User: The target is a permuted papain-like amidase (YaeF/YiiX, C92 family) from Bacteroidales.

Target sequence: MKRRNIILFCCLLALAYSCSNKNEIRDGDLLFVVAEDHGLSSAISRVTQTEMKTNYEHVAIIHISSDTIWVLDASPKDGTRKILLQDFMDERGSAVYRYRLKDEYRGSIEKGWILAEEMLGKPYNFSYIWNDTSHYCSEFIYRMFENDSIFELNPMTFIDPETGEFDDTWVAHYDSLGMVIPEGEPGCNPNGLAASDKLEFLGPFHF

Starting minibinder: MTAAEVFIEMYDIVMRTGREEDIEAFLERLDEEGLLDKTAASLRIFFFFVVGSSKASRVLEEYLARRQ

Expert: All structures and outcomes here are computed predictions, and real binding may differ.

User: Round 1 is S42F. Binder S42 hydrogen-bonds to target H173 and S176. What happens?

Expert: A large predicted loss, so the starting design stays. The binder cannot be placed reliably, perhaps because phenylalanine is too bulky here and cannot make serine's hydrogen bonds.

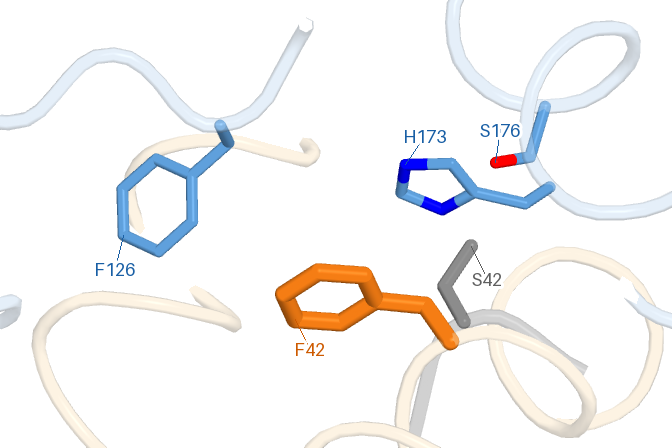
S42F overlaid on the earlier pose, with the old side chain gray, the new one orange, and target F126, H173 and S176 blue. Only one of the repeated predictions is pictured each time, with dashes for its possible hydrogen bonds; the text follows the consensus of the predictions, so the two can differ.

User: Round 2 is G52S, in a binder loop whose backbone hydrogen-bonds to target E57.

Expert: This is a predicted gain and carries forward. Serine keeps that bond, adds hydrogen bonds to target E57 and the E36 backbone, and rests against A35 and E36. Its hydroxyl probably anchors the loop.

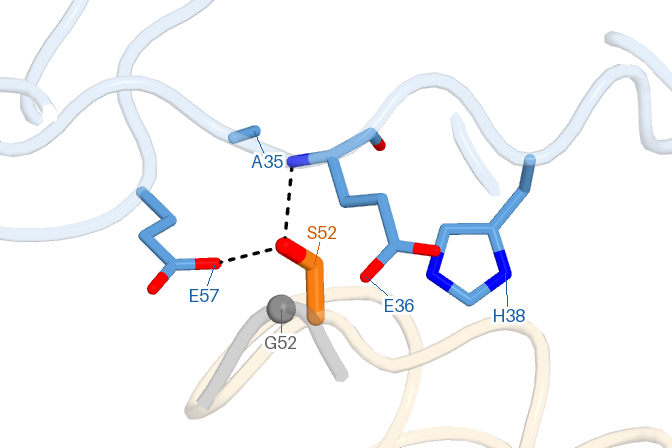
G52S beside target A35, E36, H38 and E57.

User: What about I8V/F48I? Binder I8, in helix 1, contacts target K77; F48, in helix 3, contacts target H38, L40 and I44.

Expert: The pair gives a predicted loss and is dropped. V8 only grazes target P76 and K77, I48 retains just target I44, and binder D12 stops packing against K77. Looser packing may matter, but neither mutation is isolated.

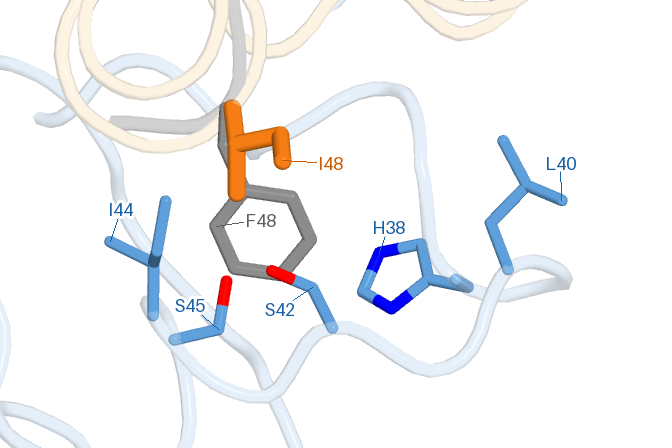
F48I beside target H38, L40, S42, I44 and S45.

User: Round 4 replaces the same phenylalanine alone, with F48T.

Expert: A predicted gain makes this the best design so far. T48 merely brushes target H38, and binder S52 loses its packing against target A35 and E36, so the contacts do not explain the improvement.

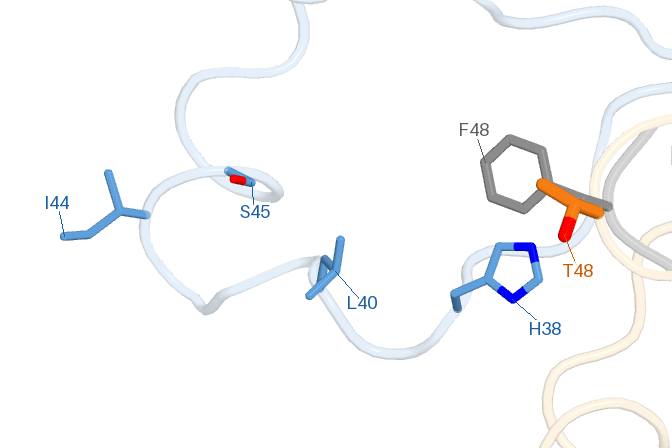
F48T beside target H38, L40, I44 and S45.

User: Round 5 is F49M/V50K, in helix 3. F49 lies against target W170; V50 touches target P76 and bonds through its backbone to R92.

Expert: The predicted loss is large, and neither is kept. M49 still meets target W170, while K50 keeps the backbone bond, reaches target Y124 and Y128, and hydrogen-bonds to Y124. Binder F46 shifts from target F126 to P76. Placing a charge among aromatic rings, or losing F49's ring, could be costly.

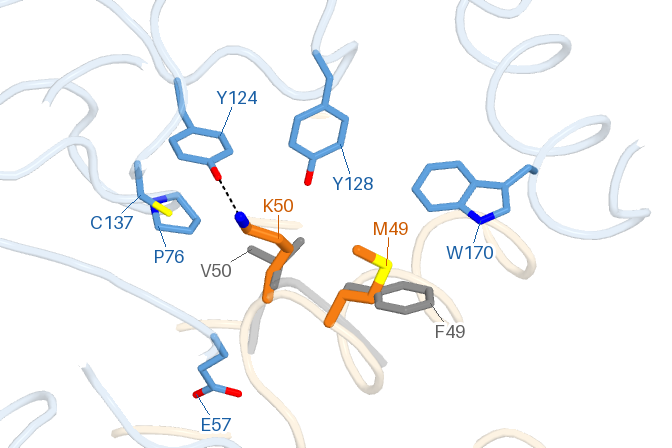
F49M/V50K beside target E57, P76, Y124, Y128, C137 and W170.

User: And I45L/F46R? In helix 3, I45 sits against target T169, W170 and H173, and F46 against target F126.

Expert: It is discarded as a large predicted loss, with no dependable placement. Arginine may suit this nonpolar spot poorly, though leucine's different shape could contribute.

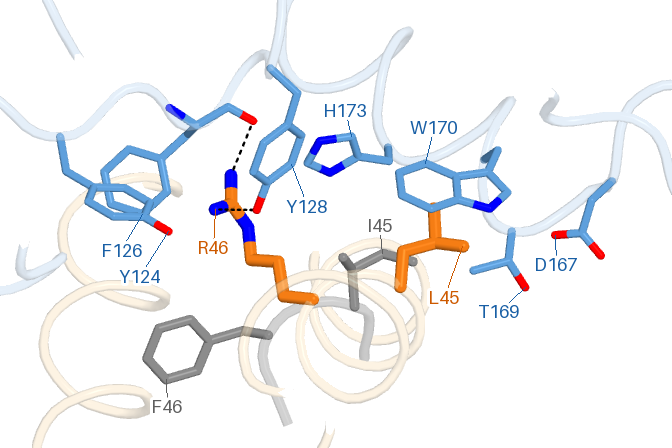
I45L/F46R beside target Y124, F126, Y128, D167, T169, W170 and H173.

User: Round 7 is A4E/F7L, in helix 1. A4 has no consistent target contact, and F7 touches target F126.

Expert: Together they bring a predicted gain, and both stay. Binder E4, L7 and I8 all meet target F126, and binder A41 picks up target T169. Fuller packing around the F126 ring may explain it, though the credit cannot be divided.

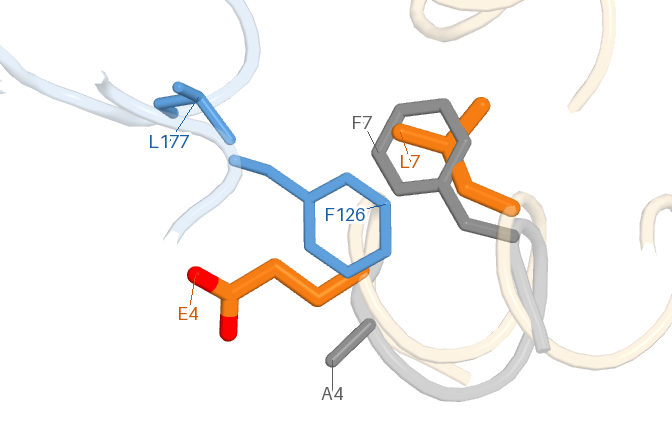
A4E/F7L beside target F126 and L177.

User: How does F46N fare? Binder F46 now touches target P76 and F126.

Expert: It produces a large predicted loss and is set aside. N46 retains only target F126, binder Y11 loses target E91, and binder V50 loses its backbone bond to target R92. A polar side chain here may unsettle the surrounding packing.

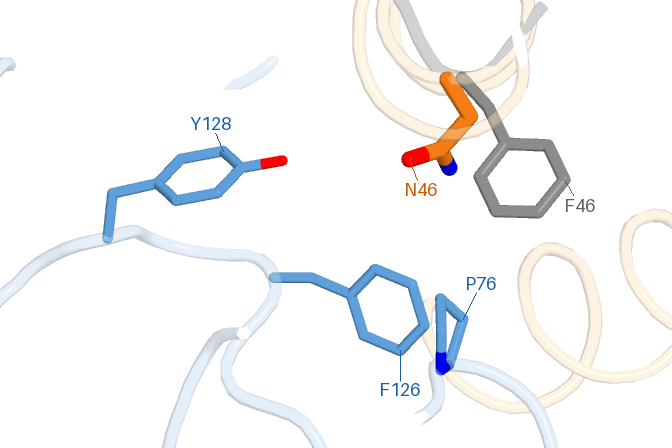
F46N beside target P76, F126 and Y128.

User: Round 9 is L7R, at the binder leucine resting on target F126.

Expert: Leucine stays, because arginine causes a large predicted loss. No trustworthy complex emerges; a long, charged side chain probably fits this hydrophobic contact poorly.

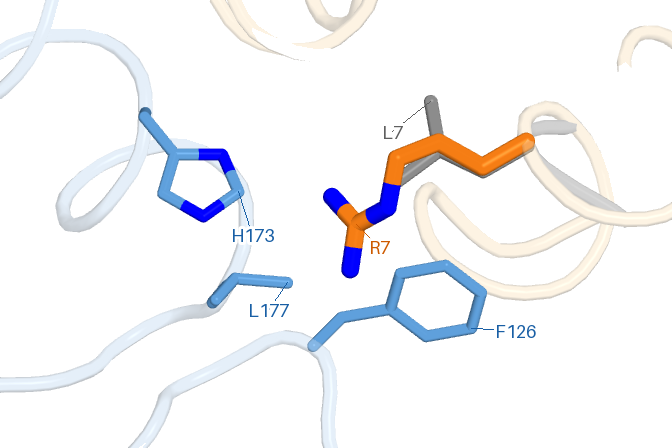
L7R overlaid on the earlier pose, beside target F126, H173 and L177.

User: Round 10 is A3S/S52E. A3, in helix 1, touches target S176. Binder S52 hydrogen-bonds to target E36 and E57 and contacts H38.

Expert: A large predicted loss rules the pair out. S3 skims target S176 and L177. E52 keeps the backbone bond, touches target A35 and hydrogen-bonds to N55, but lies near acidic target D37 and E57. Repulsion is plausible, although A3S may share the blame.

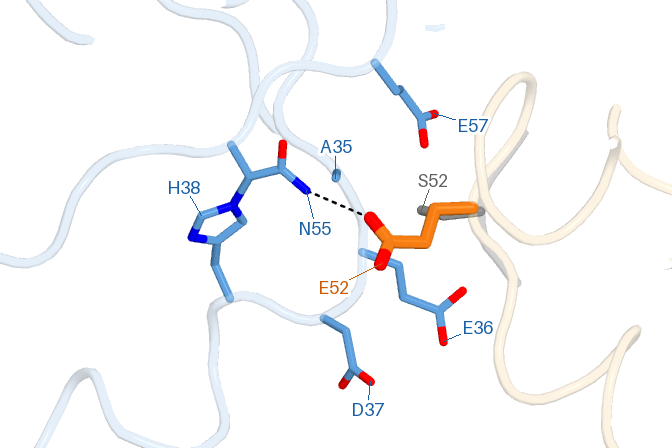
S52E beside target A35, E36, D37, H38, N55 and E57.

User: What about D12S/S53A? D12, in helix 1, forms a salt bridge with target K77; binder loop residue S53 lightly touches target E36 and H38.

Expert: The result is a large predicted loss, so both revert. S12 touches target K77 without the salt bridge, and A53 grazes only target E36. The missing charge pair is a likely cause, though it is not tested alone.

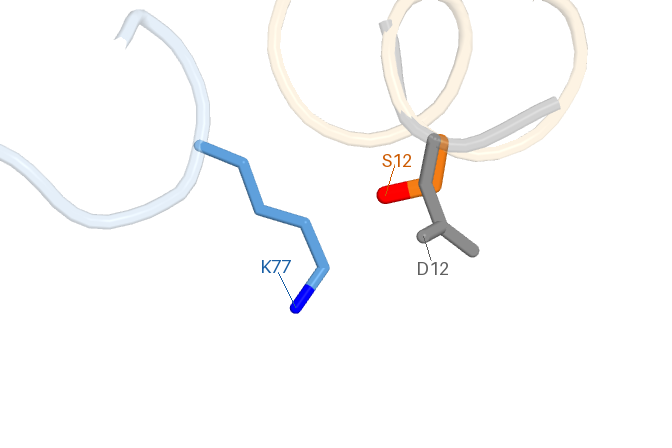
D12S beside target K77.

User: Round 12 is A41G/F49W, in helix 3. A41 contacts target T169 and A172, and F49 contacts target W170.

Expert: Neither survives, as the predicted loss is large. The binder's placement is uncertain. Glycine may weaken the helix, or tryptophan may crowd the interface.

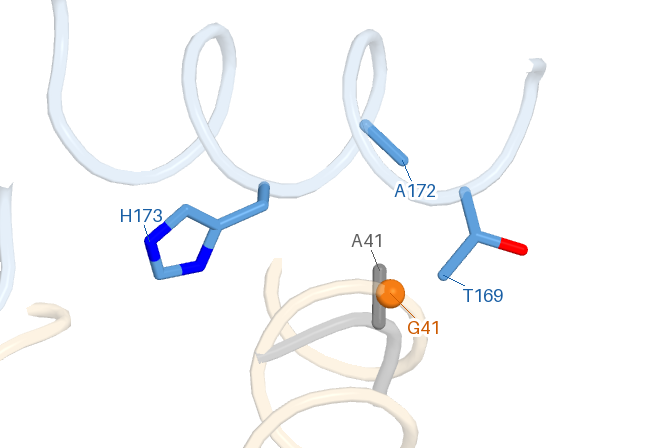
A41G beside target T169, A172 and H173.

User: Round 13 is A3V/F46L. Binder A3 meets target S176, and binder F46 meets target P76 and F126.

Expert: The pair becomes the best design so far, with a predicted gain. V3 reaches target L177 as well as S176, L46 has no persistent target contact, and binder Y11 stops packing against target E91. Valine may add useful hydrophobic contact while leucine supports the binder's own packing, but their effects are not separated.

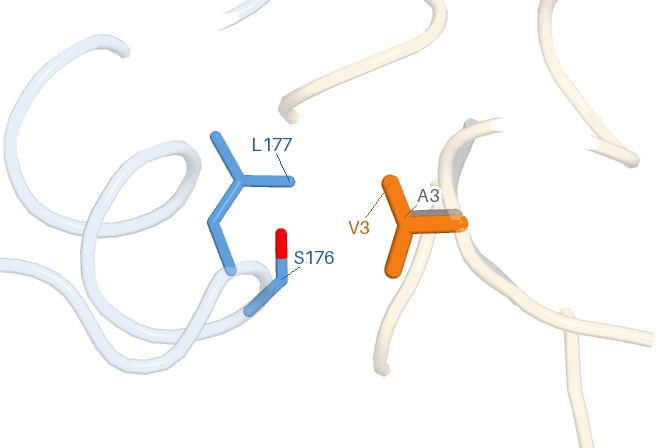
A3V beside target S176 and L177.

User: And S42L/I45S? Binder S42 hydrogen-bonds to target H173 and S176; binder I45 lies against target T169, W170 and H173.

Expert: That combination is dropped after a large predicted loss. L42 touches target H173, S176 and L177 without hydrogen bonds. S45 bonds to target H173 but loses T169 and W170, and binder V3 loses its packing. The polar and nonpolar roles here seem not to be interchangeable.

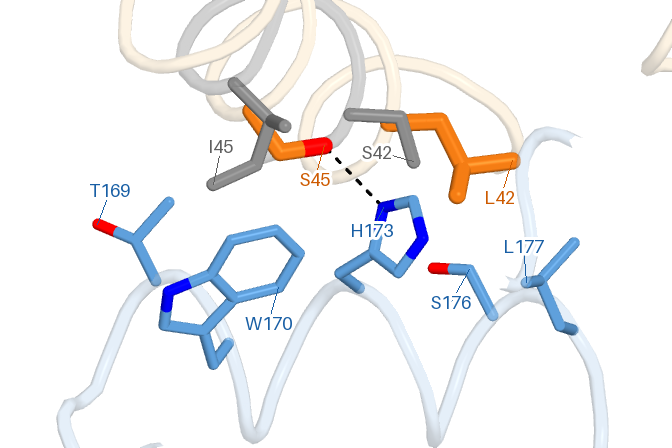
S42L/I45S beside target T169, W170, H173, S176 and L177.

User: Round 15 changes that same isoleucine alone, with I45H.

Expert: Histidine brings a large predicted loss, so I45 remains. H45 hydrogen-bonds to target Y128 and touches W170 and H173, but binder positions 41, 44 and 45 all lose target T169. The new bond apparently cannot replace snug nonpolar packing against that target helix.

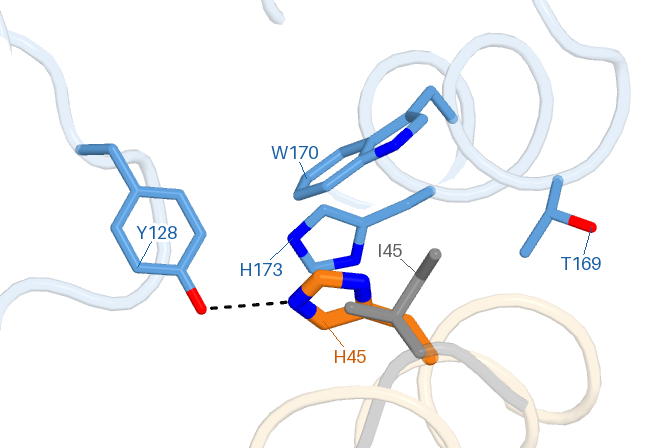
I45H beside target Y128, T169, W170 and H173.

User: Round 16 is L7E/V50Y. Binder L7 rests on target F126, while V50 only brushes target E57, P76, R92, Y124 and Y128.

Expert: This gives a large predicted loss and is not kept. E7 still touches target F126, and Y50 meets target Y124, F126 and Y128, bonding to the F126 backbone. Burying glutamate's charge or accommodating tyrosine may outweigh the added contacts.

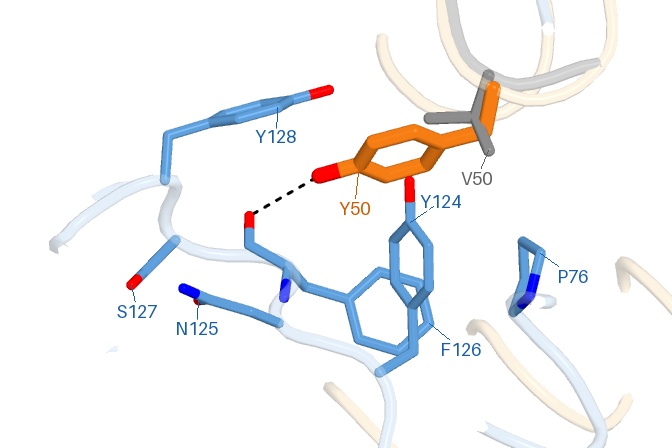
V50Y beside target P76, Y124, N125, F126, S127 and Y128.

User: Which design is best overall?

Expert: The one from round 13, carrying A3V/A4E/F7L/F46L/F48T/G52S. It shows a large predicted gain over the start, with a confidently modelled interface.

Its sequence: MTVEEVLIEMYDIVMRTGREEDIEAFLERLDEEGLLDKTAASLRILFTFVVSSSKASRVLEEYLARRQ

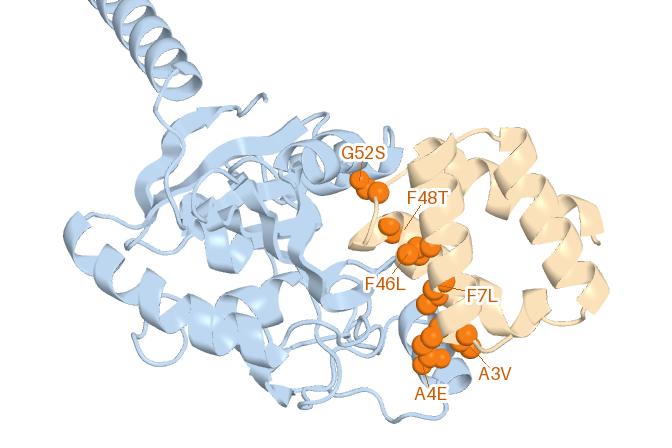
The final complex, with the target pale blue, the binder pale orange and the mutated side chains as orange spheres.

User: What does this target want from a binder?

Expert: On helix 1, the predictions favor packing around target F126, supplied by binder E4, L7 and I8, with position 7 nonpolar. Binder V3 meets target S176 and L177, Y11 hydrogen-bonds to target E91 and R92, and acidic D12 pairs with target K77.

On helix 3, they favor small A41 and hydrophobic I45 against target T169, serine at 42 bonding to target H173 and S176, and F49 against target W170. Position 46 does best nonpolar, and 48 needs no large ring. In the binder loop, a small, neutral hydroxyl at 52 suits target E36 and E57.

The predictions disfavor charge at binder position 7, bulk at 42, and polar residues at 45 or 46. Paired mutations suggest, less firmly, avoiding an acid at 52, large side chains at 50, and removal of the acid at 12.